Nanobody swaps against a NUDIX hydrolase, one residue at a time

The target is a NUDIX hydrolase, or one domain of it, a member of a large enzyme family best known for cleaving nucleoside diphosphates linked to other groups. The binder is a nanobody, a single antibody domain that grips its target mostly through three loops, CDR1 to CDR3. Everything reported here, structures and binding effects alike, was computed by a structural model and is plausible but untested in the laboratory.

Target sequence: MKTKFEISAGGVVFKKEEGRVFVVLIAVKGGKIWTLPKGLVEKGEKLEDAALREVKEETGVTGQVIGRIDKIELWFFQTENGEKVRHHKIVYYFLIKYTGGDVEEHDWEVDDVRWFEIEEAMEMASYKKDKAILKKAYEMIKSYAESDS
Starting nanobody: EVQLVESGGGLVQPGGSLRLSCAASGVTLRVILAGWFRQAPGKGREFVATHMVENGKARTNYADSVKGRFTISRDNAGNSVYLQMNSLRAEDTAVYYCLFLAESPSGYTSMYIYWGQGTQVTVSS

Computed backbone of the complex, before any changes:
């Protein structure tokens, strides 16, 4: 049985508006799954840059990396060309301060992209591991000083 | 520029052994995860092995096709990674590539993926 190993990077993009924290989620799988933007890290690419690139590609927004949130390690099986394949994925998530762009300019491959207030985002996120990342991101955002912009 | 350099490849008979090495040139990296991949002619690159240190504890993972025959390890003192390949078979013939996921030695946690140029392993009578 083949094993595929991949390293991906993604992000929690945030903005603060009138004391409220908003983050971006993407909808995939026909709009049924809400999740964080992420994708494969390319050869020679800095993981922070991969996170920013994937965020821009999938969500239409740009940002500045504030720090690393955590990693998620995934193991799963898929049938590929009639053969069972074991997948091992490591996804590194970064906290990203929103700097520009428009979620309506998202990639056609995602079904929808929206800003959610952070606690609503935790409810909307379909995967337990994404909810955990959002929770940790929120703690980091609470301590983040925005006066240095 | 950081370059990963593989060495130790060559021609060997079935049942033989080889030891591959991989190291970064020019800098010392804090290696979080190291891996070996291989690519046979006309095929996609396939996973062979990984070595990761987490909470002071080493964790390894192997493709089913090499488990029990190959061992990934690291030099305690440096940024060298090894693949000991025993009981080699013709189907192990491929170009072997190493991968590092590494942090900068600076005070921040910038992380990079580096790939090596590859080293040829040929198992033939």
């Amino acid at each position: 049985m083949k094993t595929k190993f991949e390293i991906s990077a993604g992000g929690v993009v945030f903005k603060k508006e009138e004391g409220r924290v908003f983050v971006v989620l993407i909808a995939v799988k026909g709009g049924k799954i809400w999740t964080l933007p992420k994708g494969l890290v390319e050869k020679g690419e800095k993981l922070e840059d991969a996170a920013l690139r994937e965020v821009k590609e999938e969500t239409g927004v740009t940002g500045q990396v504030i720090g690393r949130i955590d990693k998620i390690e995934l193991w799963f099986f898929q049938t590929e060309n009639g053969e069972k394949v074991r997948h091992h994925k490591i996804v590194y998530y970064f906290l990203i301060k929103y700097t520009g762009g428009d979620v309506e300019e998202h990639d056609w491959e995602v079904d929808d992209v929206r800003w959610f207030e952070i606690e609503e985002a935790m409810e909307m996120a379909s995967y337990k591991k994404d909810k955990a990342i959002l929770k940790k991101a929120y703690e980091m955002i609470k301590s983040y000083a925005e006066s240095d912009s | 520029e950081v370059q990963l350099v593989e060495s130790g490849g060559g021609l060997v008979q079935p049942g033989g052994s080889l030891r591959l090495s991989c190291a970064a040139s020019g800098v010392t990296l804090r290696v979080i995860l190291a891996g070996w991949f291989r690519q046979a002619p006309g095929k996609g690159r396939e996973f062979v092995a990984t070595h990761m240190v987490e909470n002071g504890k080493a964790r390894t993972n192997y493709a089913d096709s090499v488990k029990g025959r190959f061992t990934i390890s690291r030099d305690n003192a440096g940024n060298s990674v090894y693949l000991q390949m025993n009981s080699l078979r013709a189907e192990d013939t491929a170009v072997y590539y190493c991968l590092f996921l590494a942090e900068s030695p600076s005070g921040y946690t910038s992380m990079y993926i580096y790939w090596g140029q590859g080293t040829q392993v040929t198992v033939s009578s």

Residues are numbered sequentially along each chain as shown, not by an antibody scheme. The target's site has two parts. One is a strand surface where greasy residues (Phe5, Ile7, Ile90, Tyr92) sit among charged ones (Arg68, Lys71, Glu73, Arg86). The other is a loop, Val41 to Lys46, running into a helix that begins around Leu47 and Glu48. In the starting model, the nanobody's CDR1 and CDR2 lay over the strands, while CDR3 reached across to the loop and helix. Each mutant below carried one swap and was compared with the baseline, meaning the best design up to that point.

The first mutant had aspartate in place of Glu54, in CDR2. Glu54 formed a salt bridge with the target's Lys71, though it also sat near the target's Glu73, a like charge. Predicted binding was about unchanged relative to the baseline, which stayed as it was. Asp54 kept both the salt bridge and the awkward neighbor, probably because it carries the same charge on a side chain only slightly shorter. A backbone hydrogen bond between the nanobody's Ile113 and the target's Gly44 disappeared, with no clear effect on the prediction.

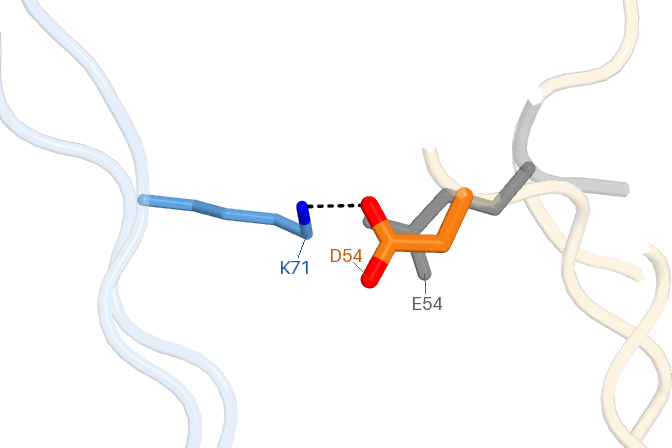
Aspartate in place of Glu54, with the target's Lys71 drawn; the old side chain is gray, the new one orange and the target blue. Dashes in these pictures mark polar contacts in a single prediction; some don't hold up in repeat predictions, and the text doesn't count them.

Next came aspartate in place of Tyr112, in CDR3. The tyrosine lay against Lys46 in the target's loop. Bottom line on this swap: much poorer predicted binding, so Tyr112 stayed. The model could not place the mutant reliably, which leaves no new contacts to interpret. The swap traded a large aromatic ring for a small, charged side chain, and either change may have hurt.

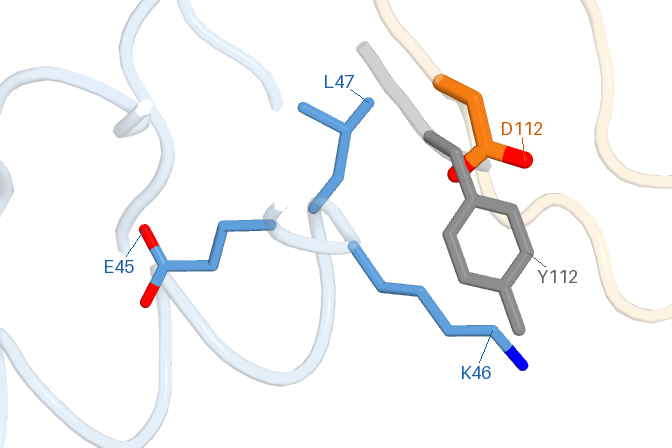
Aspartate in place of Tyr112, with the target's Glu45, Lys46 and Leu47 drawn.

The following mutant put asparagine in place of Glu54, the CDR2 residue paired with the target's Lys71. Of the two, the baseline was the better predicted binder, and it was kept. Asn54 still made a hydrogen bond to Lys71, but it has no charge. Losing the salt bridge is the likely reason for the drop.

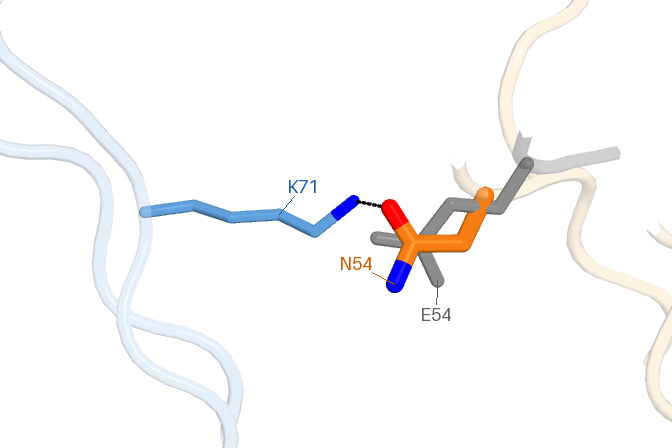
Asparagine in place of Glu54, with the target's Lys71 drawn.

Arginine in place of Thr109 was a swap at the edge of the CDR3 contact, where the threonine only grazed the target's Glu48 and Arg68. The binding call was no real change relative to the baseline, which carried on unaltered. Arg109 touched the same two residues just as lightly. Its positive charge had an opposite charge and a like one nearby, so any gain and cost may have roughly cancelled.

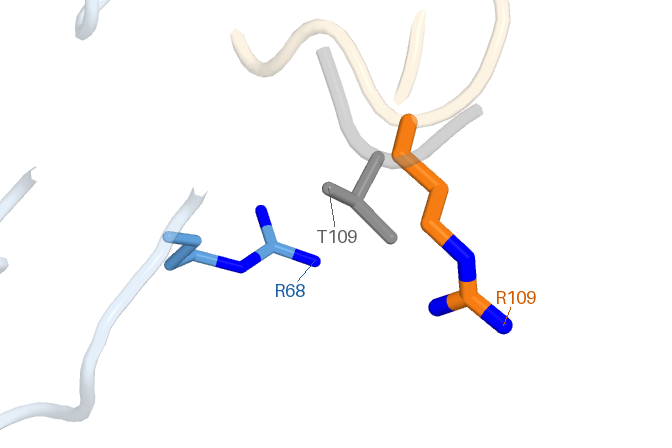
Arginine in place of Thr109, with the target's Arg68 drawn.

Position 112 then received glutamine in place of Tyr112, which still lay against the target's Lys46. Bottom line on this swap: improved predicted binding, and Gln112 became part of the baseline. The glutamine kept the contact with Lys46. Elsewhere the model lost contacts from the nanobody's Met52 to the target's Ile90 and from its Trp115 to Lys43, along with the backbone hydrogen bond between Ile113 and Gly44. The listed contacts therefore don't explain the gain; perhaps an uncharged polar side chain simply suits this polar loop better than an aromatic ring.

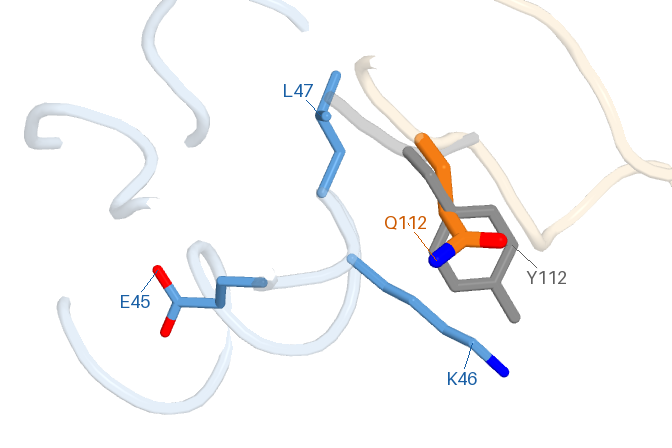
Glutamine in place of Tyr112, with the target's Glu45, Lys46 and Leu47 drawn.

On this new baseline, arginine in place of Glu54 reversed the charge facing the target's Lys71. Of the two, the baseline was by far the better predicted binder, and Glu54 was retained. The model gave no trustworthy placement for the mutant, so its contacts can't be read. The likely problem is plain: a positive side chain was set where the old one had paired with a lysine.

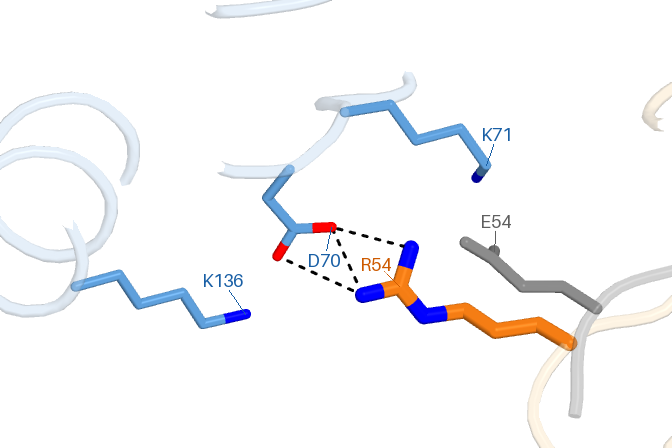
Arginine in place of Glu54, with the target's Asp70, Lys71 and Lys136 drawn.

Glutamate in place of Gln112 kept nearly the same size and shape but added a negative charge beside the target's Lys46, the residue Gln112 touched. Predicted binding was greatly weakened relative to the baseline, so the glutamine stayed. Glu112 still rested against Lys46, so that contact doesn't explain the loss. One possibility is repulsion from acidic residues nearby, such as the target's Glu45, which would also fit the poor showing of aspartate here.

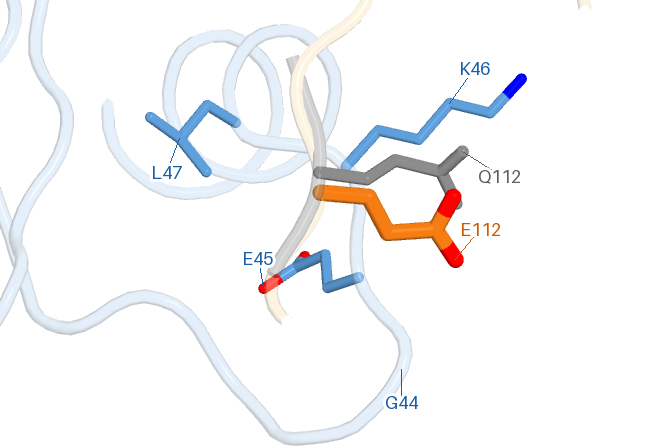
Glutamate in place of Gln112, with the target's Gly44, Glu45, Lys46 and Leu47 drawn.

In CDR2, methionine in place of Thr50 put a longer, greasier side chain where the threonine had lain against the target's Phe5. Bottom line on this swap: poorer predicted binding, and Thr50 was kept. Met50 made only glancing contact with Phe5 and His88. Glu54 of the nanobody gained some contact with Lys71, while Ile113 lost its contact with Leu47. The added bulk probably fitted poorly in a place that suits a small residue.

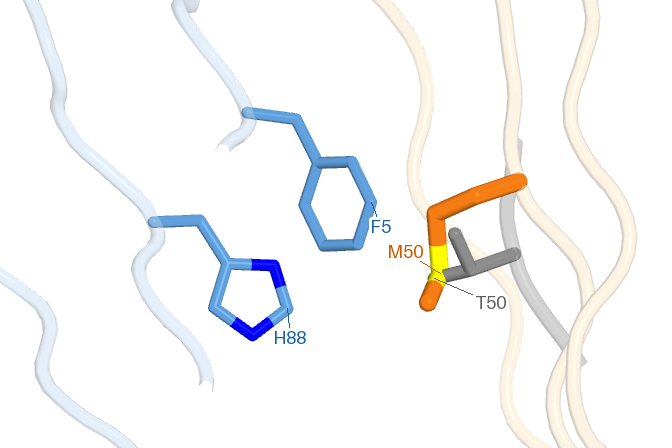
Methionine in place of Thr50, with the target's Phe5 and His88 drawn.

Aspartate in place of Glu54 then came up again, this time on the baseline carrying Gln112. The glutamate still held its salt bridge with the target's Lys71. Of the two, neither was clearly the better predicted binder, and the baseline did not change. Asp54 kept the salt bridge, again close to the like-charged Glu73, and the nanobody's Met52 picked up contact with Ile90. As before, the preserved negative charge is the likely reason so little changed.

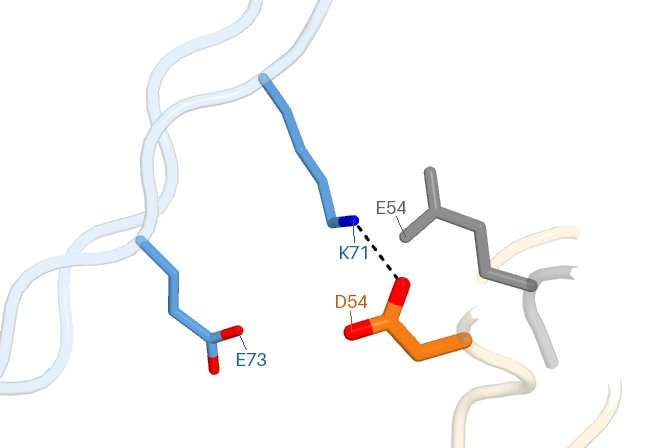
Aspartate in place of Glu54 on the later baseline, with the target's Lys71 and Glu73 drawn.

Isoleucine in place of Met111 changed a central CDR3 residue. Met111 lay against the target's Leu47, Arg68, Tyr92 and Phe94, and its backbone made hydrogen bonds to Leu47 and Glu48. Predicted binding was greatly weakened relative to the baseline, so the methionine stayed. Ile111 kept Leu47 and Arg68 but lost both aromatic residues and the backbone bond to Glu48. Its shorter, branched side chain probably could not cover the same greasy surface.

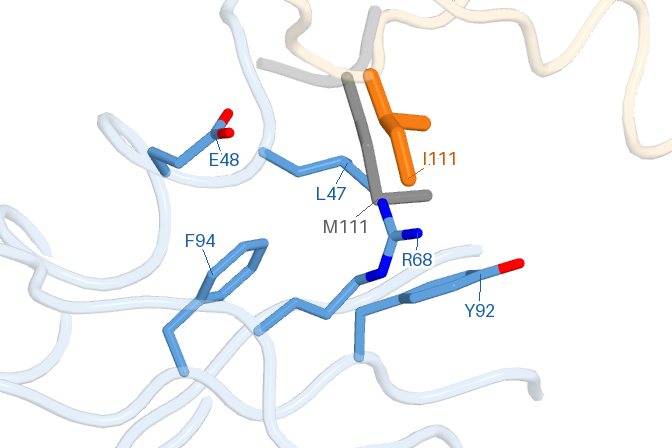
Isoleucine in place of Met111, with the target's Leu47, Glu48, Arg68, Tyr92 and Phe94 drawn.

Asparagine in place of Met52 brought a polar side chain into CDR2, where the methionine had lain along the target's Lys71. Bottom line on this swap: poorer predicted binding, and Met52 was kept. Asn52 gained a hydrogen bond to Glu73 but lost the contact with Lys71. The new bond apparently did not make up for the lost nonpolar contact.

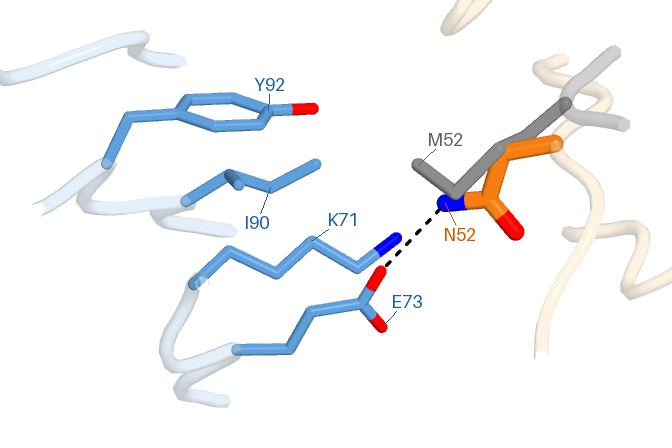
Asparagine in place of Met52, with the target's Lys71, Glu73, Ile90 and Tyr92 drawn.

The next mutant carried asparagine in place of Ser110, a CDR3 residue that lightly brushed the target's Lys46 and Glu48. Of the two, neither stood out as the better predicted binder, and the baseline held. Asn110 made firmer contact with Lys46, but the nanobody lost the backbone hydrogen bond from Met111 to Glu48 and the contact between Ile113 and Leu47. The local gain may have been offset by those losses.

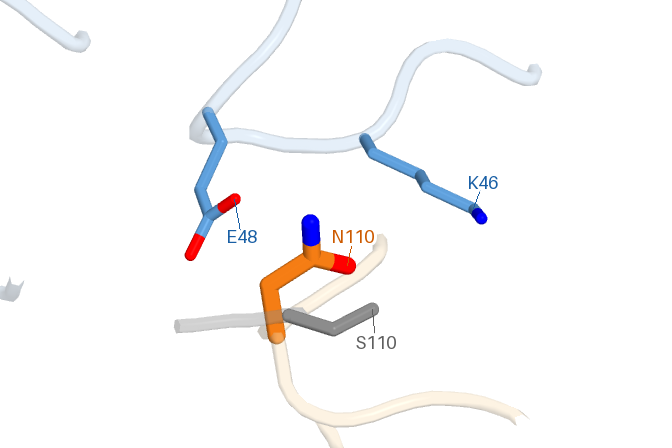
Asparagine in place of Ser110, with the target's Lys46 and Glu48 drawn.

Tyrosine in place of Arg59, in CDR2, removed a positive charge that formed a salt bridge with the target's Glu73, though it also sat near Lys71. Predicted binding was weakened relative to the baseline, and Arg59 remained. Tyr59 made no steady contact with the target. The lost salt bridge is the likely cause.

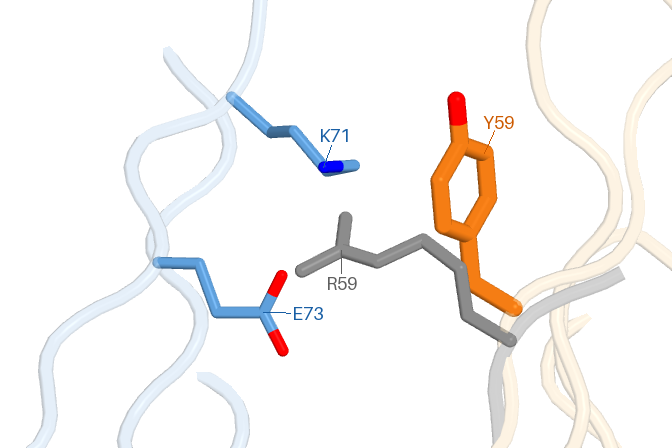
Tyrosine in place of Arg59, with the target's Lys71 and Glu73 drawn.

In CDR1, isoleucine in place of Leu33 moved a branch point within a greasy side chain that lay against the target's Phe5. Bottom line on this swap: improved predicted binding, and Ile33 joined the baseline. It touched Ile90 as well as Phe5, and the nanobody's Met52 also met Ile90. There were losses in CDR3: the salt bridge from Glu103 to Arg68, the backbone bond from Met111 to Glu48, and the contact of Ile113 with Leu47. The broader greasy contact around Ile90 may have outweighed them.

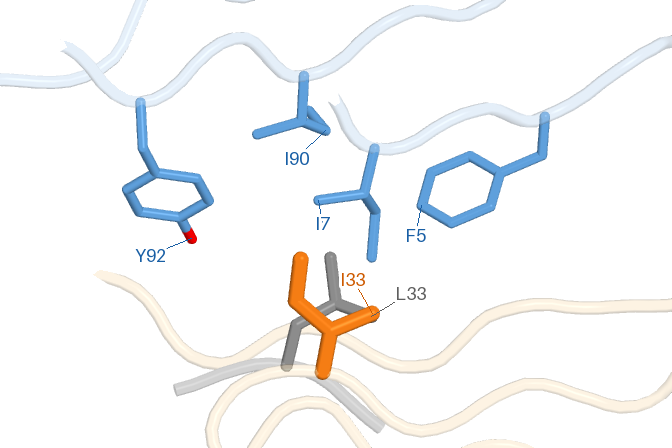
Isoleucine in place of Leu33, with the target's Phe5, Ile7, Ile90 and Tyr92 drawn.

Isoleucine in place of Met52 tested another greasy side chain in CDR2, where the methionine now lay against the target's Ile90. Of the two, neither was clearly the better predicted binder, so Met52 stayed. Ile52 touched Lys71, His88 and Ile90 only lightly, and the nanobody's Ile33 lost its contact with Ile90, while Glu54 gained contact with Lys71. Keeping a nonpolar side chain may be why the mutant held its ground.

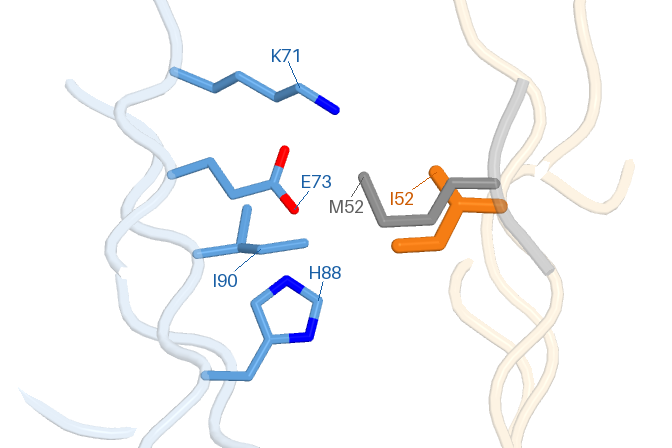
Isoleucine in place of Met52, with the target's Lys71, Glu73, His88 and Ile90 drawn.

Leucine in place of Ile113, near the end of CDR3, exchanged one greasy side chain for another of equal size. Ile113 lay against the target's Ile7 and Val41. Predicted binding improved relative to the baseline, and Leu113 was carried forward. It kept Val41 and gave up Ile7, while its backbone formed hydrogen bonds with Gly44 and Glu45. Those bonds may account for the gain.

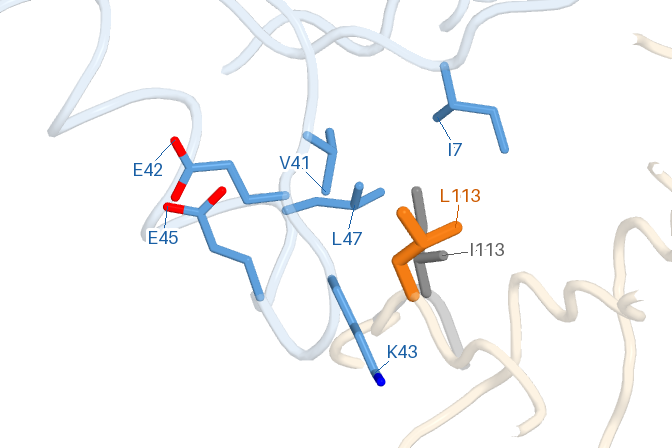
Leucine in place of Ile113, with the target's Ile7, Val41, Glu42, Lys43, Glu45 and Leu47 drawn.

That mutant was the best design overall. It carried three swaps, Gln112, Ile33 and Leu113, and was predicted to bind far better than the starting nanobody.

Final nanobody: EVQLVESGGGLVQPGGSLRLSCAASGVTLRVIIAGWFRQAPGKGREFVATHMVENGKARTNYADSVKGRFTISRDNAGNSVYLQMNSLRAEDTAVYYCLFLAESPSGYTSMQLYWGQGTQVTVSS

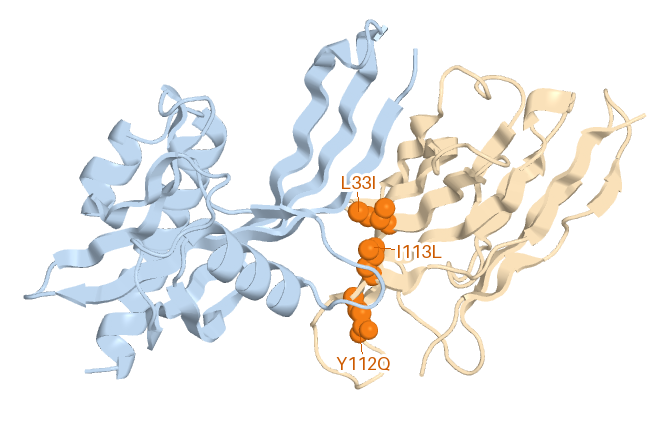
The whole final complex, with the target in pale blue, the nanobody in pale orange and the side chains that differ from the start as orange spheres.

Taken together, the predictions favor a binder that matches the mixed character of this site. Over the target's Phe5 and Ile90, position 33 favored isoleucine over leucine, and position 52 tolerated methionine or isoleucine but not asparagine. Position 50, beside Phe5, favored threonine over the bulkier methionine. Position 111 favored methionine, whose reach over Leu47 and Tyr92 isoleucine did not match.

The charged pairs call for matching signs. Position 54 needs an acid facing the target's Lys71: aspartate did about as well as glutamate, asparagine did worse and arginine far worse. Position 59 favored arginine, opposite Glu73, over tyrosine.

Along the target's loop, position 112 favored glutamine over tyrosine, and both acids were strongly disfavored despite the lysine nearby. A single opposite charge is thus a poor guide to what a site will accept. Position 113 favored leucine over isoleucine, perhaps through its backbone bonds to the loop. Positions 109 and 110, at the edge, had little effect in the swaps tried. Some contacts vanished even as predicted binding improved, so a contact list is best read as a clue to the cause, not as proof.